Redesigning a minibinder against a polyketide cyclase/dehydrase and lipid transport protein

The surface this binder covered on its target, a polyketide cyclase/dehydrase and lipid transport protein, was mostly hydrophobic: one face of a helix with a glutamine among its nonpolar residues, plus neighboring strands and loops. The binder was a 72-residue helical miniprotein. All structures and binding outcomes here were computer predictions, not measurements.

Target: MNAIIVKQEFNAPVDQVFDLLSKHATYNQAFAPIQVVRVKDSADPERPDGLGSIRRMGFGPIKPIQEEITLLEENKKIEYKLIKNPLIKHHIGRIEFEELAPNKTLVIYTIELKAKIPFVSKLILAQLKAAITLGFSKLAKSFT

Starting binder: SAEELLNLLAFFDAVGTKDPEVAKLYVKVAMAKNKEEKIKAIDEHLSYLKKSYPKVYKRYVKVFEALKKELQ

The predicted pose of the binder on its target:
């Protein structure tokens, strides 16, 4: 299995859900206890977490995972990729937003990942699916 | 390398379990200064998974043991 998909409904307008999920700091809460920090700003000073920004994830001084925002379509789609990891041959993260109603948004989170060793991909994707499922469910509950 | 794969897999175990104790065990694995320390840290990681997250343990134990063998 080279991909996972997690779907989550939010009881909020699409612009609010997009704003929440387009900020790197949100993922500190969604993936706790892992720490997420922006290490490179985007070129847009009003949107430092925007296109081309880079975040690192880990614990204290050990933050081995680096991801770059590669696509940002307002209220529609966010894409990112893992960078500087020799063990991963291919990786894309994709978060898509669908307005179901004025105050109801469907989020579709897809991760494609192919590690150098095939069965490692399956192990990593299983843990990502668990973390995203629980983390996004918790984020969604923060809306009424 | 086997060392890098062990670090990566332990990291994602911390991600998936969301357990601060698994995160601490990952840090021990990642910061191990030699093969003997890393093997000991992985054994602690596996022992905790076996007790607290048996489904995760069952998925990972064979790959962790194979990678430990590559370290000697």
């Amino acid at each position: 299995m080279n991909a996972i998909i997690v779907k989550q409904e939010f009881n909020a307008p699409v612009d609010q859900v997009f704003d929440l999920l387009s900020k790197h700091a949100t993922y500190n809460q969604a993936f706790a206890p892992i720490q997420v920090v922006r290490v490179k700003d985007s070129a847009d000073p009003e949107r430092p977490d925007g296109l081309g920004s880079i975040r690192r994830m880990g614990f204290g001084p050990i933050k081995p995972i680096q991801e770059e925002i590669t696509l940002l379509e307002e209220n529609k789609k966010i894409e990112y990729k893992l960078i500087k990891n020799p063990l991963i041959k291919h990786h894309i993260g994709r978060i898509e937003f669908e307005e179901l109603a004025p105050n109801k948004t469907l989020v579709i989170y897809t991760i494609e990942l192919k590690a150098k060793i095939p069965f490692v991909s399956k192990l990593i994707l299983a843990q990502l699916k668990a973390a995203i499922t629980l983390g996004f469910s918790k984020l969604a509950k923060s809306f009424t | 390398s086997a060392e890098e794969l062990l670090n990566l897999l332990a990291f994602f175990d911390a991600v998936g379990t969301k357990d601060p104790e698994v995160a601490k065990l990952y840090v021990k694995v990642a910061m191990a200064k030699n093969k003997e320390e890393k093997i000991k840290a992985i054994d602690e990681h596996l022992s905790y998974l076996k007790k607290s997250y048996p489904k995760v343990y069952k998925r990972y134990v064979k790959v962790f043991e194979a990678l430990k063998k590559e370290l000697q």

At the start, binder helix 1 reached from target L87 across to F59 and Q127, helix 2 covered target F59 and I62, and helix 4 lay against target F119, L123 and Q127. Every swap was made in the binder, on the running best.

The first variant was A66→I, at a helix 4 position with no lasting target contact. Its predicted effect on binding was strongly favorable, and it became the running best. The isoleucine made no lasting contact either, and binder L5 lost target I117, so the contacts did not explain the gain. Better packing within the binder was one possibility.

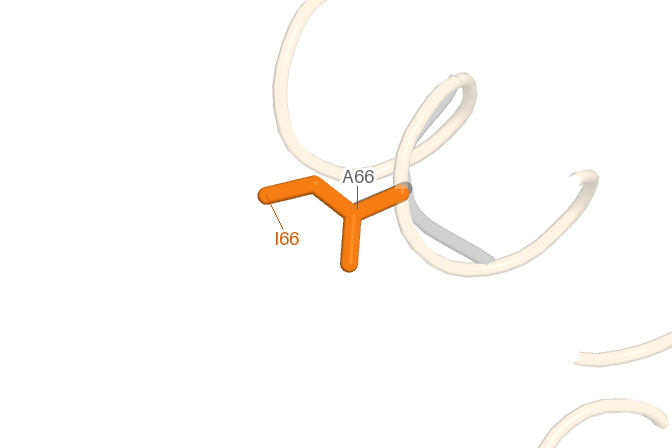
A66→I, with the old side chain gray and the new one orange; target residues, blue in close-ups, were too distant to draw. In every panel, a dashed line is a polar contact in that particular model; only those that persist from model to model count as bonds in the text.

F11→L + G16→H changed two helix 1 residues. F11 had rested on target G58, F59, P64 and I65, while G16 grazed target Q127, A130 and A131. The prediction was a much worse binder, and the pair was dropped. No reliable pose emerged. Leucine may have underfilled the ring's site, or histidine may have crowded the target helix.

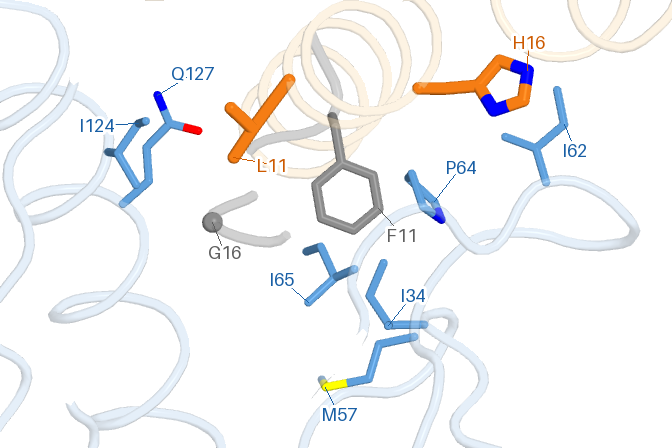
F11→L + G16→H with target I34, M57, I62, P64, I65, I124 and Q127.

In E4→A + L5→V, both old residues had touched target L87, and L5 also met target V120. Against the running best, the computed effect was a large reduction in binding. The discarded variant could not be placed with confidence. Shortening both side chains plausibly uncovered target L87, though neither swap was tested alone.

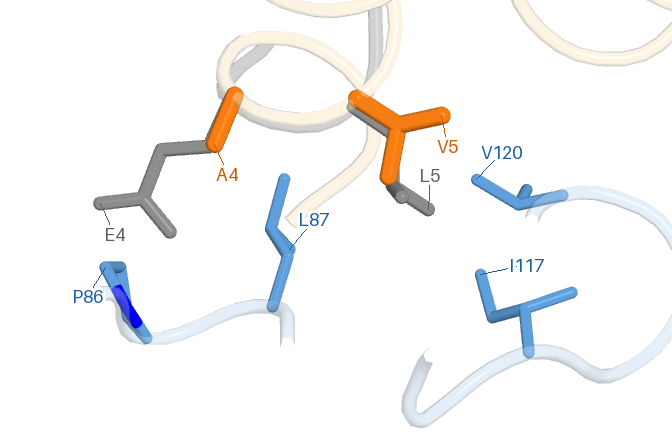
E4→A + L5→V with target P86, L87, I117 and V120.

F11→K changed only the ring that sat on target G58, F59, P64 and I65. Its predicted effect was strongly unfavorable, so F11 stayed. There was no dependable pose to inspect, but a flexible, charged side chain was probably a poor match for that nonpolar patch.

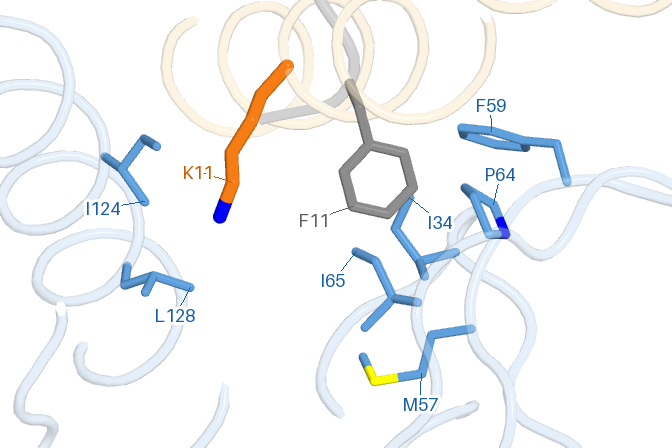
F11→K with target I34, M57, F59, P64, I65, I124 and L128.

L5→M + D13→E altered the leucine on target L87 and V120 and the helix 1 aspartate hydrogen-bonded to target Q127. It was modelled as a much worse binder and set aside. M5 kept both partners, but E13 only brushed Q127, and binder F12 lost Q127 too. The extra methylene in glutamate may have spoiled the hydrogen bond geometry, although methionine could have shared the blame.

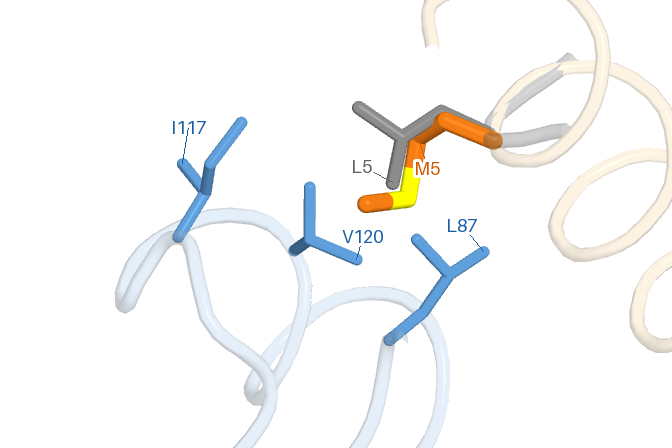
L5→M with target L87, I117 and V120.

K18→R lay in the loop after helix 1, where lysine hydrogen-bonded to the backbone of target A30 and leaned on target A131 and L134. The predicted effect was about neutral, and the running best stood. Arginine kept the bond and L134, lost A131, and came near the like charge of target K138. It apparently offered no advantage over lysine.

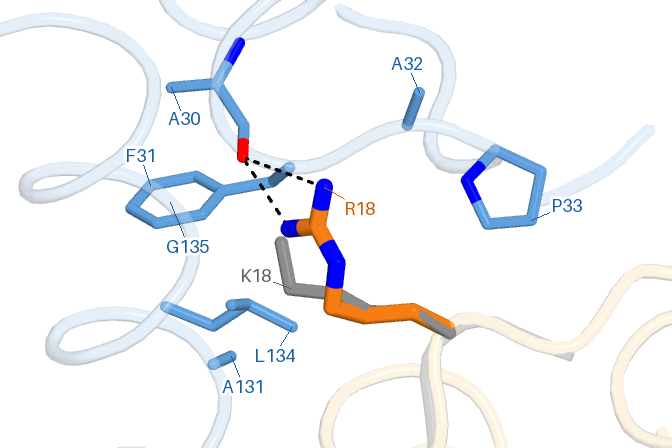
K18→R with target A30, F31, A32, P33, A131, L134 and G135.

D19→L replaced a loop residue that skimmed target P33. Its computed effect was unfavorable, and it was not kept. Leucine touched P33 just as lightly, while binder E4 lost target L87. The added hydrophobic surface found nothing new to cover, and aspartate may have suited the loop better.

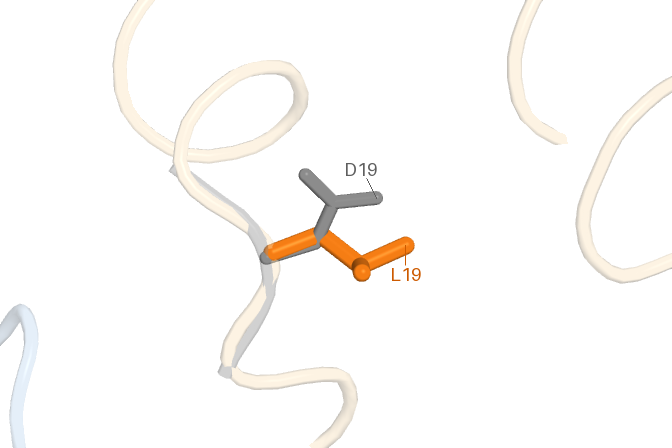
D19→L, with no target residue near enough to draw.

E4→M + L5→W put large hydrophobic residues where both originals had met target L87 and L5 had met V120. The prediction was a much worse binder, so both swaps were dropped. Neither new residue held a stable target contact. Tryptophan may have been too bulky to let this end of helix 1 settle.

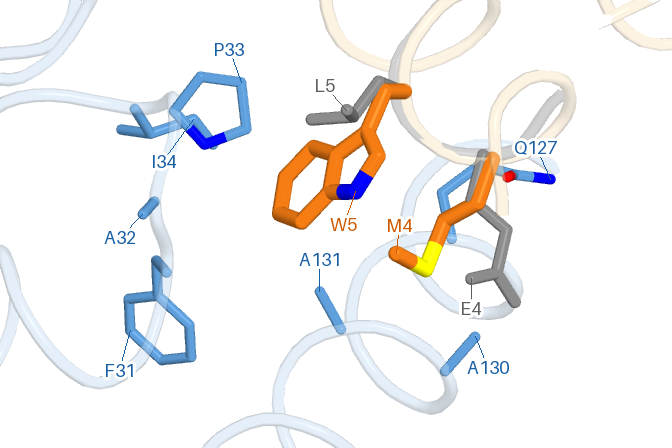
E4→M + L5→W, with the old binder laid onto the new pose, beside target F31, A32, P33, I34, Q127, A130 and A131.

G16→F + Y60→L involved the glycine near target Q127, A130 and A131, and a helix 4 tyrosine that contacted target L123 and Q127 and hydrogen-bonded to the L123 backbone. Predicted binding fell sharply against the running best, which stayed. F16 lay against Q127 and A130, and L60 retained only its packing with L123. Binder L9 lost L123 and binder F12 lost Q127, suggesting that the new ring might have wedged helix 1 away.

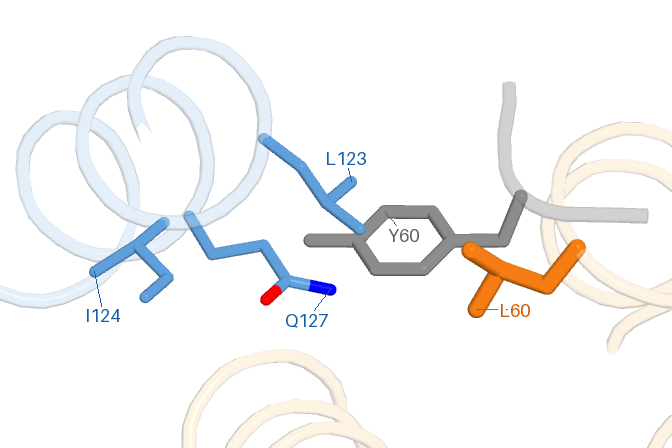
Y60→L with target L123, I124 and Q127.

L8→F + A14→L enlarged two helix 1 residues, the first resting on target L87 and I124, the second on target F59. The modelled effect was strongly unfavorable, and the pair was rejected. Without a trustworthy pose, crowding at the interface was only a guess.

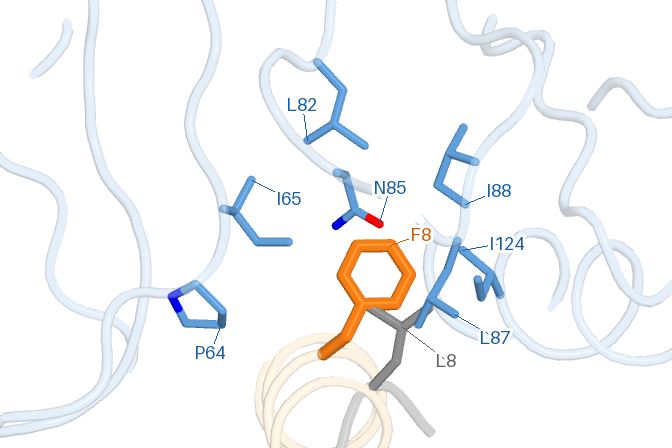
L8→F with target P64, I65, L82, N85, L87, I88 and I124.

A2→I + K18→G paired a helix 1 position lacking stable contacts with the lysine that reached target A30, A131 and L134. It was predicted to be a better binder and became the running best. I2 gained no lasting partner, G18 merely grazed target A32 and P33, and binder E4 lost target L87. The contacts did not account for the gain. Glycine might have relaxed the loop, but neither swap was isolated.

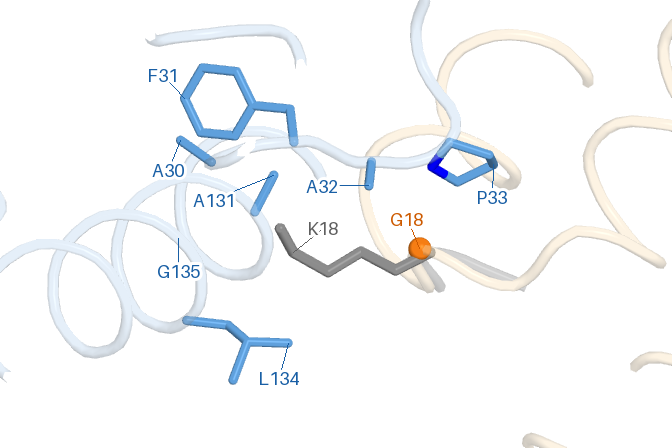
K18→G with target A30, F31, A32, P33, A131, L134 and G135.

L5→P + F11→Q replaced the leucine on target L87 and V120 and the ring on target G58, F59, P64 and I65. The computed effect was a large reduction in binding, and neither swap was kept. No convincing pose was found. Proline probably disturbed helix 1, while glutamine brought a polar group to a greasy site.

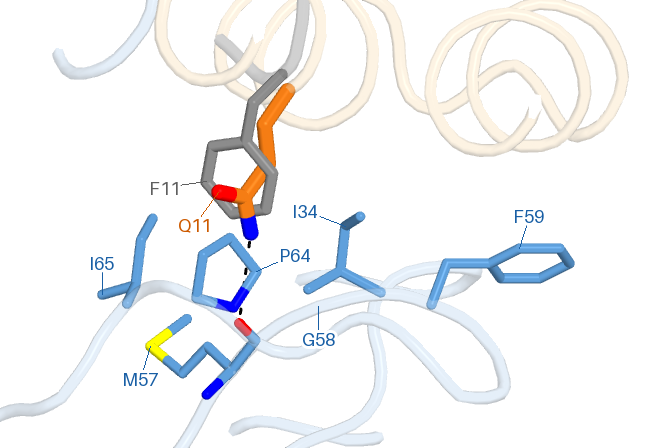
F11→Q with target I34, M57, G58, F59, P64 and I65.

F11→D exchanged that same ring, with the same partners, for a short acid. Its predicted effect was strongly unfavorable, and F11 remained. Of those partners D11 held only target P64, though binder A30 picked up target I62. Lost packing and the cost of desolvating a charge were the likely causes.

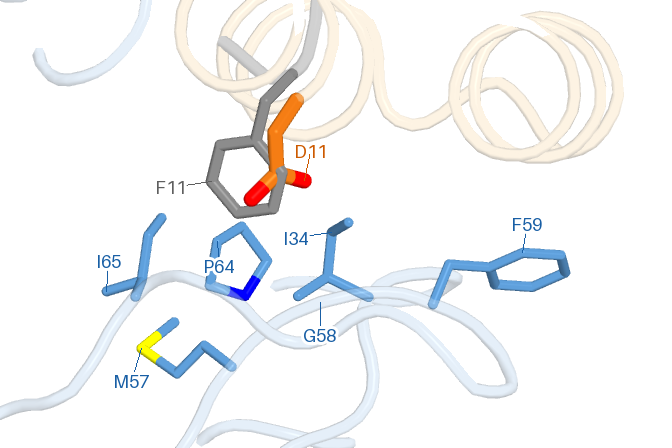
F11→D with target I34, M57, G58, F59, P64 and I65.

D13→Y changed the aspartate hydrogen-bonded to target Q127. The prediction was a much worse binder, so D13 was retained. Tyrosine scarcely touched Q127, binder R59 lost target A126, and binder A30 gained target I62. Like glutamate, it gave up the hydrogen bond, which suggested that aspartate's short reach mattered.

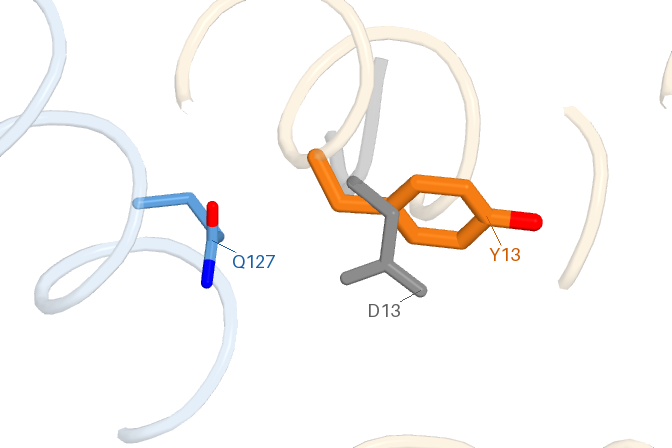
D13→Y with target Q127.

N7→S + Y60→N combined a helix 1 residue without persistent contacts and the tyrosine on target L123 and Q127. The predicted effect was an improvement, and this became the running best. S7 found no lasting partner, and N60 lost the backbone bond and only brushed L123 and Q127. However, binder R59 now hydrogen-bonded to Q127, and binder L5 regained target I117. Removing the ring may have made room for R59, though the gain belonged to the pair.

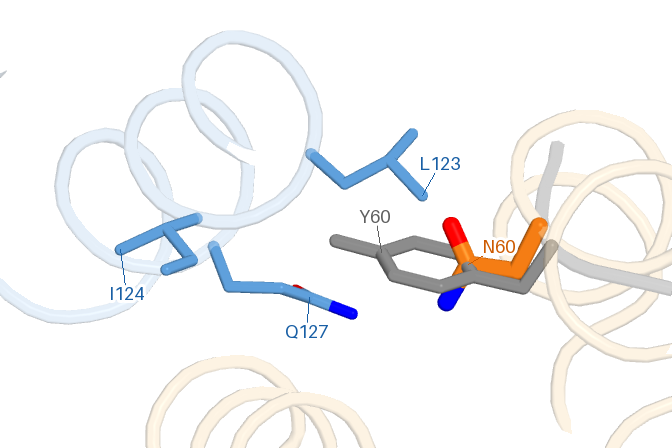
Y60→N with target L123, I124 and Q127.

L8→F, this time alone, replaced the leucine on target L87 and I124. Its computed effect was essentially null, and leucine stayed. Phenylalanine kept both partners and added target I65, N85 and I88, so wider contact brought no predicted benefit. This cast suspicion on A14→L in the earlier pair, although the background had since changed.

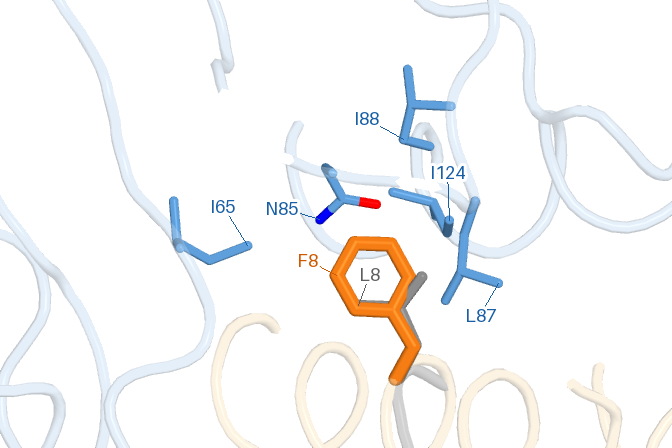
L8→F with target I65, N85, L87, I88 and I124.

The best design overall carried A2→I + N7→S + K18→G + Y60→N + A66→I. It had a confidently modelled interface and was predicted to bind far better than the start.

Final binder: SIEELLSLLAFFDAVGTGDPEVAKLYVKVAMAKNKEEKIKAIDEHLSYLKKSYPKVYKRNVKVFEILKKELQ

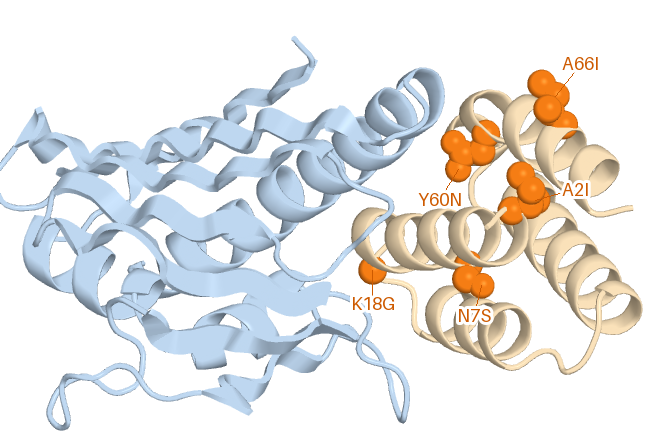
The final complex, with the target pale blue, the binder pale orange and side chains changed from the start as orange spheres.

The predictions favored a hydrophobic face on binder helix 1: L5 and L8 around target L87, L9 on target V120 and L123, F11 on target I34, G58, P64 and I65, and F12 on target I65, I124 and L128. Position 8 accepted leucine or phenylalanine, whereas every variant altering F11 or L5 fared much worse, though L5 was never changed alone. Binder A23, K24, Y26, V27 and M31 covered target F59 and I62, and binder V63 covered target F119 and L123, but none was varied. Target Q127 was best served by hydrogen bonds from binder D13 and R59.

Elsewhere in the binder, the predictions favored isoleucine at 66 and, within paired swaps, glycine at 18 and asparagine at 60. They argued against charge at 11, longer side chains at 13, leucine at 19 and, less certainly, added bulk at 14 or 16.